# Mutating a helical minibinder against peptidyl-tRNA hydrolase

The starting design was a 74-residue minibinder that laid its third helix across a largely hydrophobic surface of peptidyl-tRNA hydrolase, with its N-terminus beside the target's C-terminal loop.

Target sequence: MTRESNPDKLYIAVRADIAPGLQTAQACHAAFQFYHEHPELTREWIRTSNFIVIVNVENEEQLITLATDARLGEGLAVSMVNEPDLGDEYTAIAIEAGETASALCASFPLCLRNAFTY

Starting binder: MTRKELIRDYESVLAFLKELVKQSGDPELTEIYNQIKSDIKELKKAKSPDEFSIIANRILMKIIQFLLIYLVKQ

Predicted complex (target, then binder):
Amino acid sequence: MTRESNPDKLYIAVRADIAPGLQTAQACHAAFQFYHEHPELTREWIRTSNFIVIVNVENEEQLITLATDARLGEGLAVSMVNEPDLGDEYTAIAIEAGETASALCASFPLCLRNAFTY
Amino acid sequence: MTRKELIRDYESVLAFLKELVKQSGDPELTEIYNQIKSDIKELKKAKSPDEFSIIANRILMKIIQFLLIYLVKQ
């Protein structure tokens, strides 16, 4: 029996259209916001898996669509981070760990893929 | 942000995590700290932009993992 062979991952989605330093900071903020808003889910995830995946979405519109699909479409816990220096635009989200979150995020690239110059 | 700037930032974070490991004495946090330290060494040796980005993302994921575990255990 292999029920614990694939750990549930906490997914964080970050906008690719912001500076890479801000992307890393906002990924951290999304994780902390999720702990603040959903502390029992966070503790359960740490006890069972503690794996994280950080993906990029293209812009705010795609971020909000993903958050809406996760929260309203699938009933998942979602935490959203906005940035006052960007007119209170949303910059990152964290999504309750599970197979559903993995399925929702499967098509997005890993964060920072093309963020750095030499 | 350049590769050198990111490496510098990650090394600063690593120093901060080291202090948290000393404070907590927690073996789980110590193991993640050691993994991050090793990954930063690999990041410095990355041979392509793709390899650099894959390792950089892995380090960020582990930093967040460390911090969430630390906070939960407080």
């Amino acid at each position: 029996m292999t029920r614990e062979s694939n750990p549930d991952k906490l997914y964080i989605a970050v906008r690719a259209d912001i500076a890479p330093g801000l992307q890393t900071a906002q990924a951290c903020h999304a994780a902390f916001q999720f702990y603040h808003e959903h502390p029992e889910l966070t503790r359960e995830w740490i006890r069972t898996s503690n794996f994280i995946v950080i993906v990029n979405v293209e812009n705010e519109e795609q971020l909000i669509t993903l958050a809406t699909d996760a929260r309203l479409g699938e009933g998942l816990a979602v935490s959203m981070v906005n940035e006052p220096d960007l007119g209170d635009e949303y910059t990152a989200i964290a999504i309750e760990a599970g197979e559903t979150a993995s399925a929702l995020c499967a098509s997005f690239p890993l964060c920072l893929r093309n963020a750095f110059t030499y | 942000m350049t590769r050198k700037e990111l490496i510098r930032d990650y090394e600063s974070v690593l120093a901060f995590l080291k202090e948290l490991v000393k404070q907590s004495g927690d073996p789980e946090l110590t193991e993640i700290y050691n993994q991050i330290k090793s990954d930063i060494k690999e990041l410095k040796k990355a041979k392509s932009p793709d390899e650099f980005s894959i390792i950089a993302n892995r380090i960020l994921m582990k930093i967040i993992q460390f911090l969430l575990i630390y906070l939960v255990k407080q």

Binder Leu60, Met61 and Ile64 sat where the target's strands met a helix, while binder Leu67 through Val72 reached toward target Phe32, Tyr35, Trp45 and Ile46.

All structures and effects here were computed, by comparing modelled interfaces, and none was measured. Each round mutated the baseline, meaning the best binder so far.

## Round 1: Thr2→Ser and Lys22→Glu

Binder Thr2 only grazed target Phe116 and Thr117, and Lys22 in helix 1 had no lasting target contact. Predicted binding was essentially unchanged, and the baseline stayed. Neither new residue engaged the target, which probably explains the indifference.

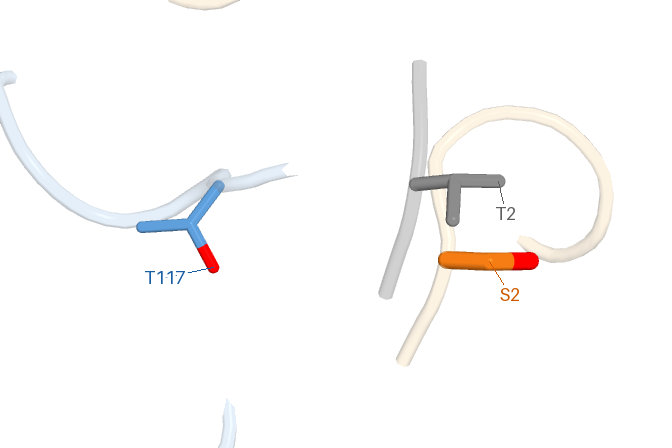
Thr2→Ser near target Thr117, with the old side chain in gray, the new one in orange and the target in blue. These views use one predicted model apiece and draw its polar contacts as dashes; the text counts only contacts that most of the models share.

## Round 2: Ile64→Met and Gln65→Thr

Binder Ile64 nestled among target Ile12, Ala27, Cys28 and Ile52, while Gln65 hydrogen-bonded to target Asn50. Predicted binding was far weaker, and the pair was dropped. The binder could not be placed reliably. A poorer fit for flexible methionine, or threonine's shorter reach, could have been responsible.

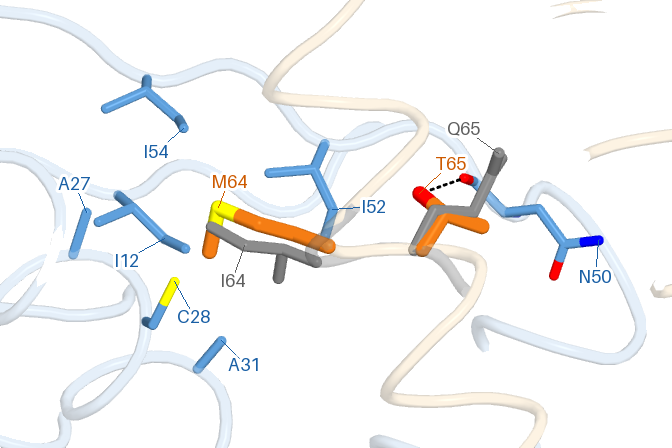
Ile64→Met and Gln65→Thr with target Ile12, Ala27, Cys28, Asn50 and Ile52.

## Round 3: Arg3→Pro

Arg3, at the start of binder helix 1, rested against target Tyr118. This mutation was expected to enhance affinity and entered the baseline. Proline kept that contact, while binder Met1 left target Gly21 and gained a backbone hydrogen bond with target Thr117. Proline often suits a helix's first turn, and its rigidity may have steadied the N-terminus.

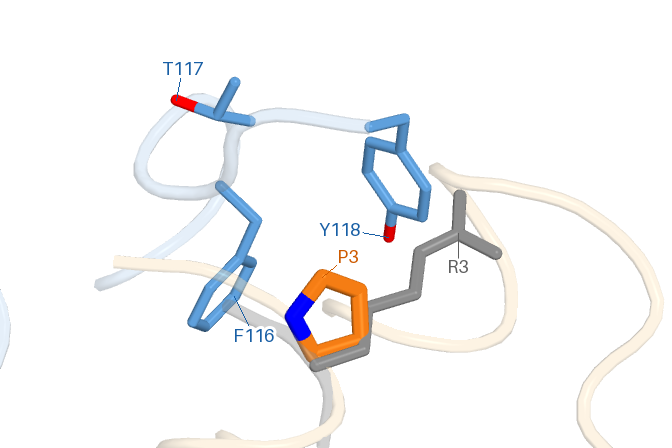
Arg3→Pro beside target Phe116, Thr117 and Tyr118.

## Round 4: Leu60→Glu and Val72→Leu

Binder Leu60 lay against target Thr24 and Ile54, and Val72 against target Tyr35, Arg43 and Ile46. The variant was expected to be a much weaker binder and was discarded. No dependable pose emerged. Burying a carboxylate on a nonpolar surface seems the likelier problem, though the larger leucine may also have been crowded.

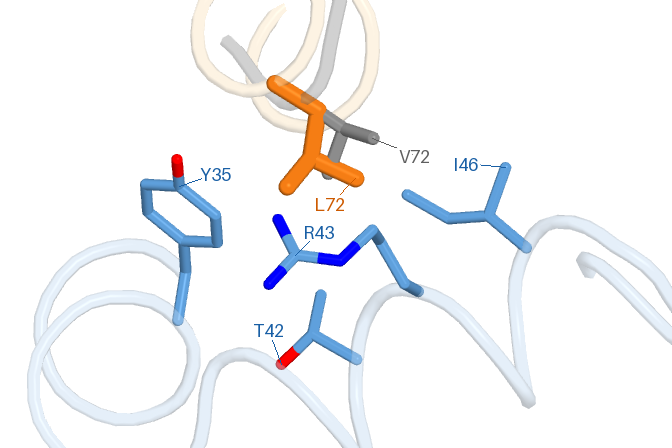
Val72→Leu among target Tyr35, Thr42, Arg43 and Ile46.

## Round 5: Glu28→His

Glu28, in binder helix 2, just brushed target Asn50. The swap left predicted binding about level and was not kept. Histidine made the same glancing contact, suggesting a peripheral position.

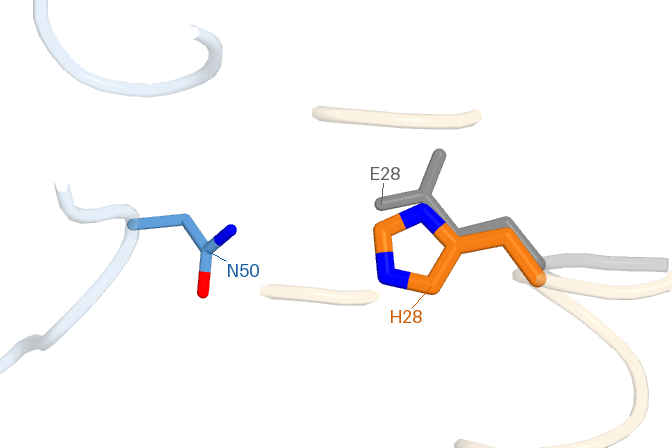
Glu28→His near target Asn50.

## Round 6: Met1→Ser and Ile54→Leu

Binder Met1 touched target Pro20 and Phe116 and bonded to the backbone of target Thr117. The binder's own Ile54, in helix 3, had no regular target partner. Together the mutations were predicted to improve binding, and both were carried forward.

Ser1 retained only target Pro20, and Leu54 skimmed target Leu110. Binder Pro49 shifted from target Tyr118 to Phe116, and binder Phe52 reached target Ala115, while binder Pro3 and Leu6 lost packing against that loop. The loop may have settled more favorably, but neither mutation can take sole credit.

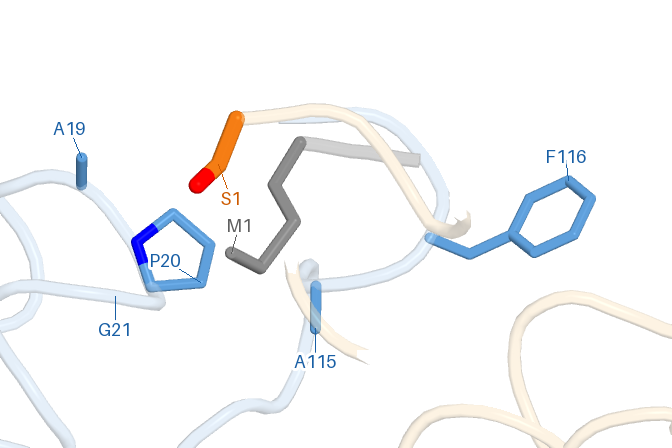
Met1→Ser with target Pro20, Gly21, Ala115 and Phe116.

## Round 7: Asp50→Glu

Asp50, early in binder helix 3, made no persistent target contact. Predicted affinity hardly moved, so aspartate stayed. Glutamate carried the same charge and likewise found no partner.

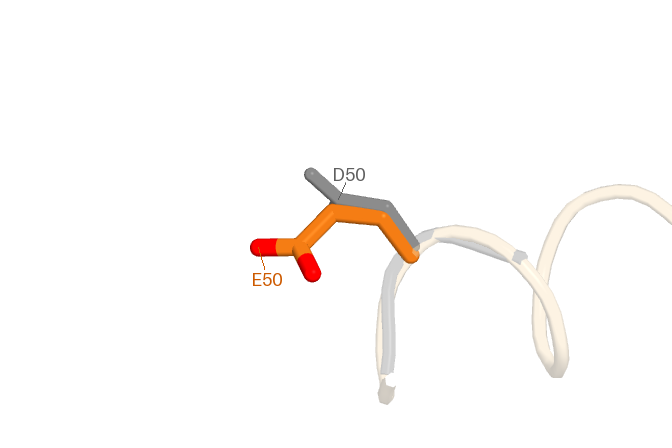
Asp50→Glu, with no target residue close enough to draw.

## Round 8: Leu6→Gln and Asn57→Phe

Leu6 in binder helix 1 lightly touched target Thr24 and Ala115, while Asn57 in helix 3 hydrogen-bonded to the backbone of target Ile54 and Cys111. The pair was predicted to impair binding severely and was rejected. There was no trustworthy pose to inspect. Phenylalanine's side chain cannot make those bonds, and polar glutamine may have disturbed the binder's own packing.

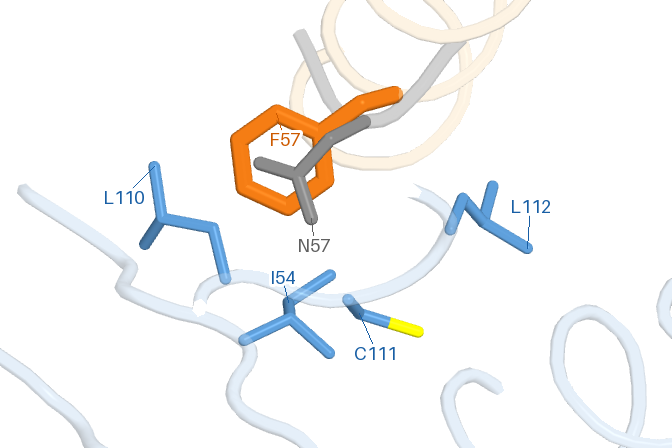
Asn57→Phe beside target Ile54, Leu110, Cys111 and Leu112.

## Round 9: Tyr10→Ser and Ile69→Phe

Tyr10 in binder helix 1 leaned on target Thr24, and Ile69 in helix 3 on target Ile46. These changes were expected to hurt badly, leaving the baseline in place. Ser10 lost touch with the target, whereas Phe69 kept target Ile46 and added Asn50. Removing the tyrosine ring may have left a gap, although an awkward phenylalanine cannot be excluded.

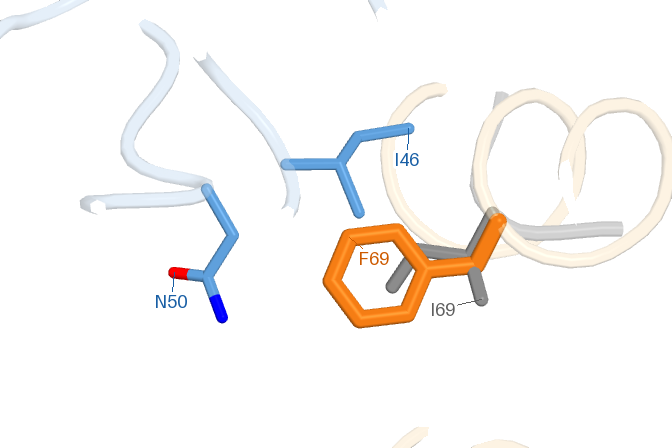
Ile69→Phe with target Ile46 and Asn50.

## Round 10: Ser1→Asp and Leu60→His

Binder Ser1 contacted target Pro20, and Leu60 sat among target Thr24, Ile54 and Leu112. Much weaker predicted binding ruled this variant out. Its placement was uncertain. As in round 4, a polar residue at binder position 60 plausibly mismatched the hydrophobic site, but again a second mutation clouded the cause.

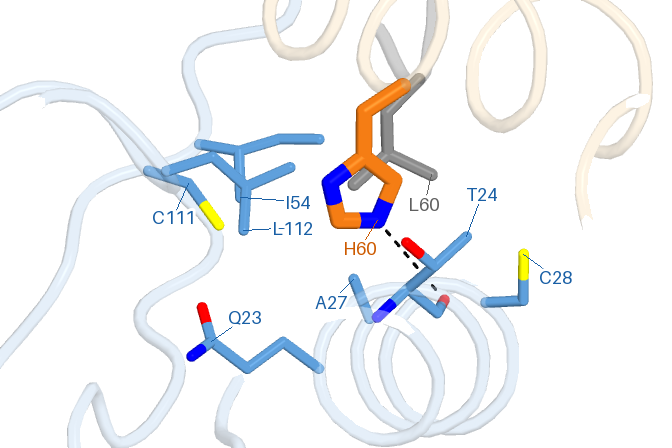
Leu60→His among target Thr24, Ala27, Ile54 and Leu112.

## Round 11: Asn57→Tyr and Gln65→Lys

Binder Asn57 bonded to the backbone of target Ile54 and Cys111, and Gln65 to both the backbone and side chain of target Asn50. Predicted binding was stronger, and this became the baseline.

Tyr57 kept a hydrogen bond to the backbone of target Ile54 while packing against target Ile54, Leu110 and Cys111. Lys65 lay along target Asn50 and bonded to its side chain. Elsewhere, binder Leu6 regained target Phe116, and binder Met61 lost target Ile54. Tyrosine offers a ring for packing plus the hydroxyl that phenylalanine lacks, which may suit this site, though lysine could share the credit.

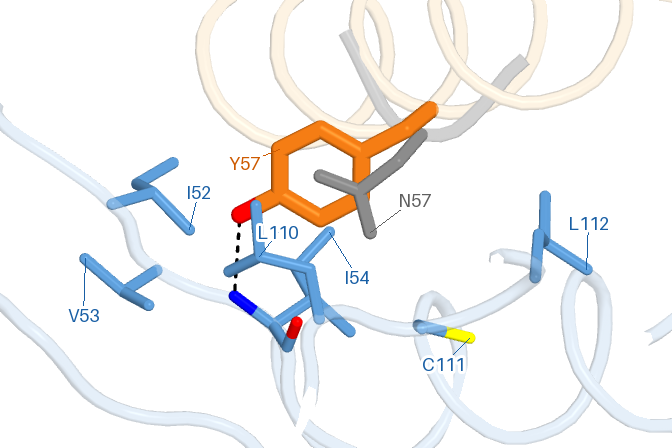
Asn57→Tyr beside target Ile54, Leu110 and Cys111.

## Round 12: Tyr57→Asn and Leu71→Met

Binder Tyr57 spanned target Ile54, Leu110 and Cys111, while Leu71 met target Phe32 and Tyr35. The combination was expected to reduce affinity and was set aside. Met71 reproduced leucine's contacts. Asn57 recovered its earlier hydrogen bonds but packed only against target Leu110, so losing the ring is a reasonable, unproven explanation.

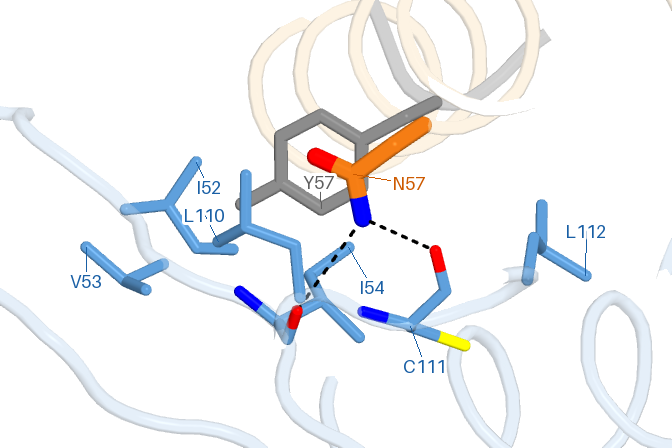
Tyr57→Asn with target Ile54, Leu110 and Cys111.

## Round 13: Ile64→Phe and Leu71→Tyr

Binder Ile64 occupied the pocket formed by target Ile12, Ala27, Cys28, Ile52 and Ile54. Binder Leu71 touched target Phe32 and Tyr35, with a backbone hydrogen bond to the latter. Predicted binding became far weaker, and neither change survived.

Phe64 added target Ala31, while Tyr71 lost both interactions with target Tyr35. The bulkier rings may have kept the helix from seating properly, a reminder that touching more residues need not mean fitting better.

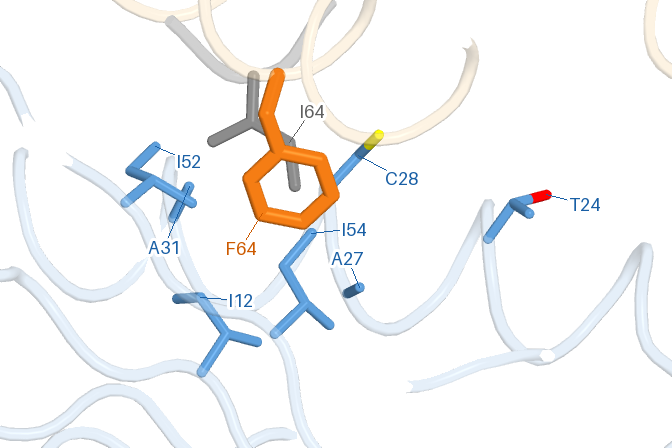
Ile64→Phe among target Ile12, Ala27, Cys28, Ala31, Ile52 and Ile54.

## Round 14: Ser1→Met and Gln35→Glu

In this baseline, binder Ser1 touched target Pro20 and hydrogen-bonded to the backbone of target Gly21. Gln35 in binder helix 2 had no stable target contact. The result was expected to be a weaker binder and was not retained. Met1 covered target Pro20, Gly21 and Phe116 without that bond, and Glu35 remained unengaged. The lost bond may have mattered, as might the added charge.

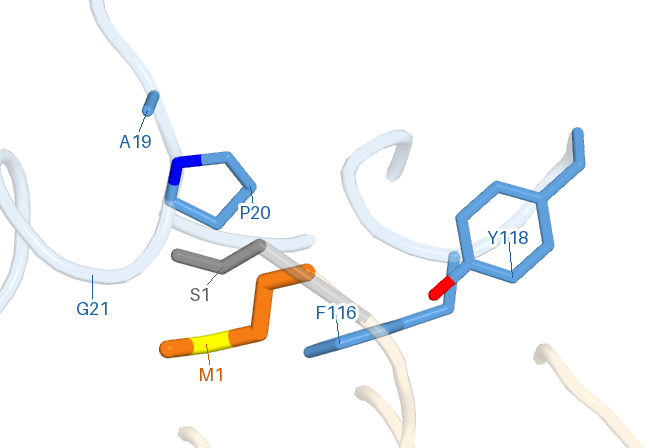
Ser1→Met near target Pro20, Gly21 and Phe116.

## Round 15: Ser1→Met and Tyr57→Asn

Binder Ser1 engaged target Pro20 and Gly21, and Tyr57 engaged target Ile54, Leu110 and Cys111. Reverting both was predicted to impair binding sharply, so the baseline held. Met1 bonded to the backbone of target Thr117 instead of Gly21, and Asn57 made only a hydrogen bond to the backbone of target Cys111. Alongside rounds 12 and 14, this suggested that serine and tyrosine both contributed.

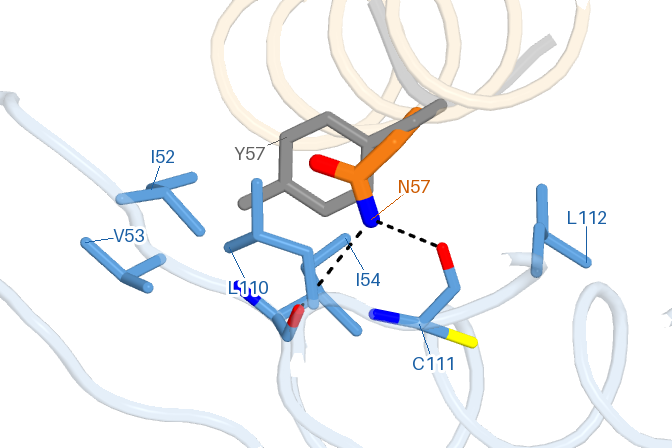
Tyr57→Asn near target Ile54, Leu110, Cys111 and Leu112.

## Round 16: Asp50→Glu

Binder Asp50 now made faint contact with target Arg113. The mutation was expected to make little difference and was not adopted. Despite its longer reach, glutamate formed no lasting salt bridge.

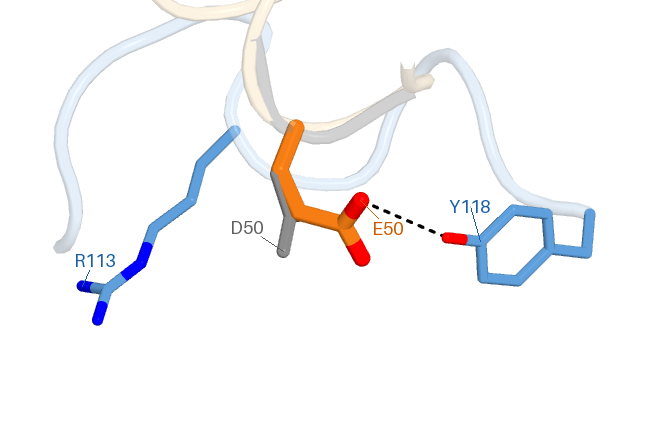
Asp50→Glu near target Arg113 and Tyr118.

## The best design and what the target favors

The best design came from round 11 and carried Met1→Ser, Arg3→Pro, Ile54→Leu, Asn57→Tyr and Gln65→Lys. Its interface was modelled with confidence, and its predicted binding was far stronger than the starting design's.

Final binder: STPKELIRDYESVLAFLKELVKQSGDPELTEIYNQIKSDIKELKKAKSPDEFSLIAYRILMKIIKFLLIYLVKQ

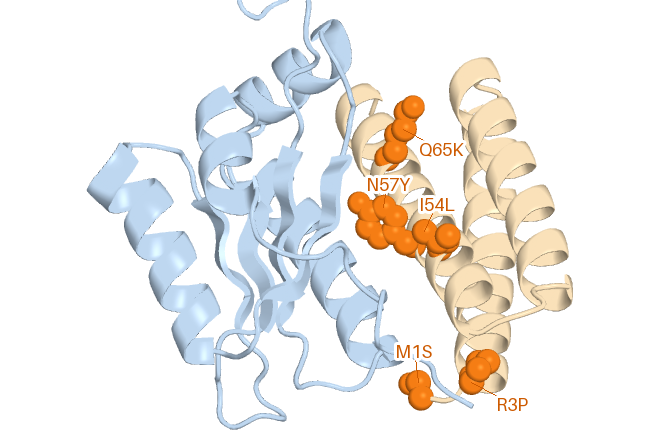
The final complex, with the target in pale blue, the binder in pale orange and the changed side chains as orange spheres.

The predictions favored an aliphatic face on binder helix 3. Leu60, Met61 and Ile64 covered the patch around target Ala27, Ile52 and Ile54, while binder Leu67, Leu68, Ile69, Leu71 and Val72 met the target's helices. Beside that face, they favored side chains that both pack and hydrogen-bond: binder Tyr57 toward the backbone of target Ile54, and binder Lys65 toward target Asn50. At the binder's N-terminus they preferred a small, polar Ser1 and a rigid Pro3, which joined binder Leu6 and Phe52 around target Phe116.

The predictions disfavored binders with polar residues at 6 or 60, methionine or phenylalanine at 64, a shortened side chain at 10, or aromatics at 69 or 71. Each of those came paired with another mutation, so the individual warnings are tentative. Changes at peripheral binder positions 2, 22, 28 and 50 offered no predicted gain.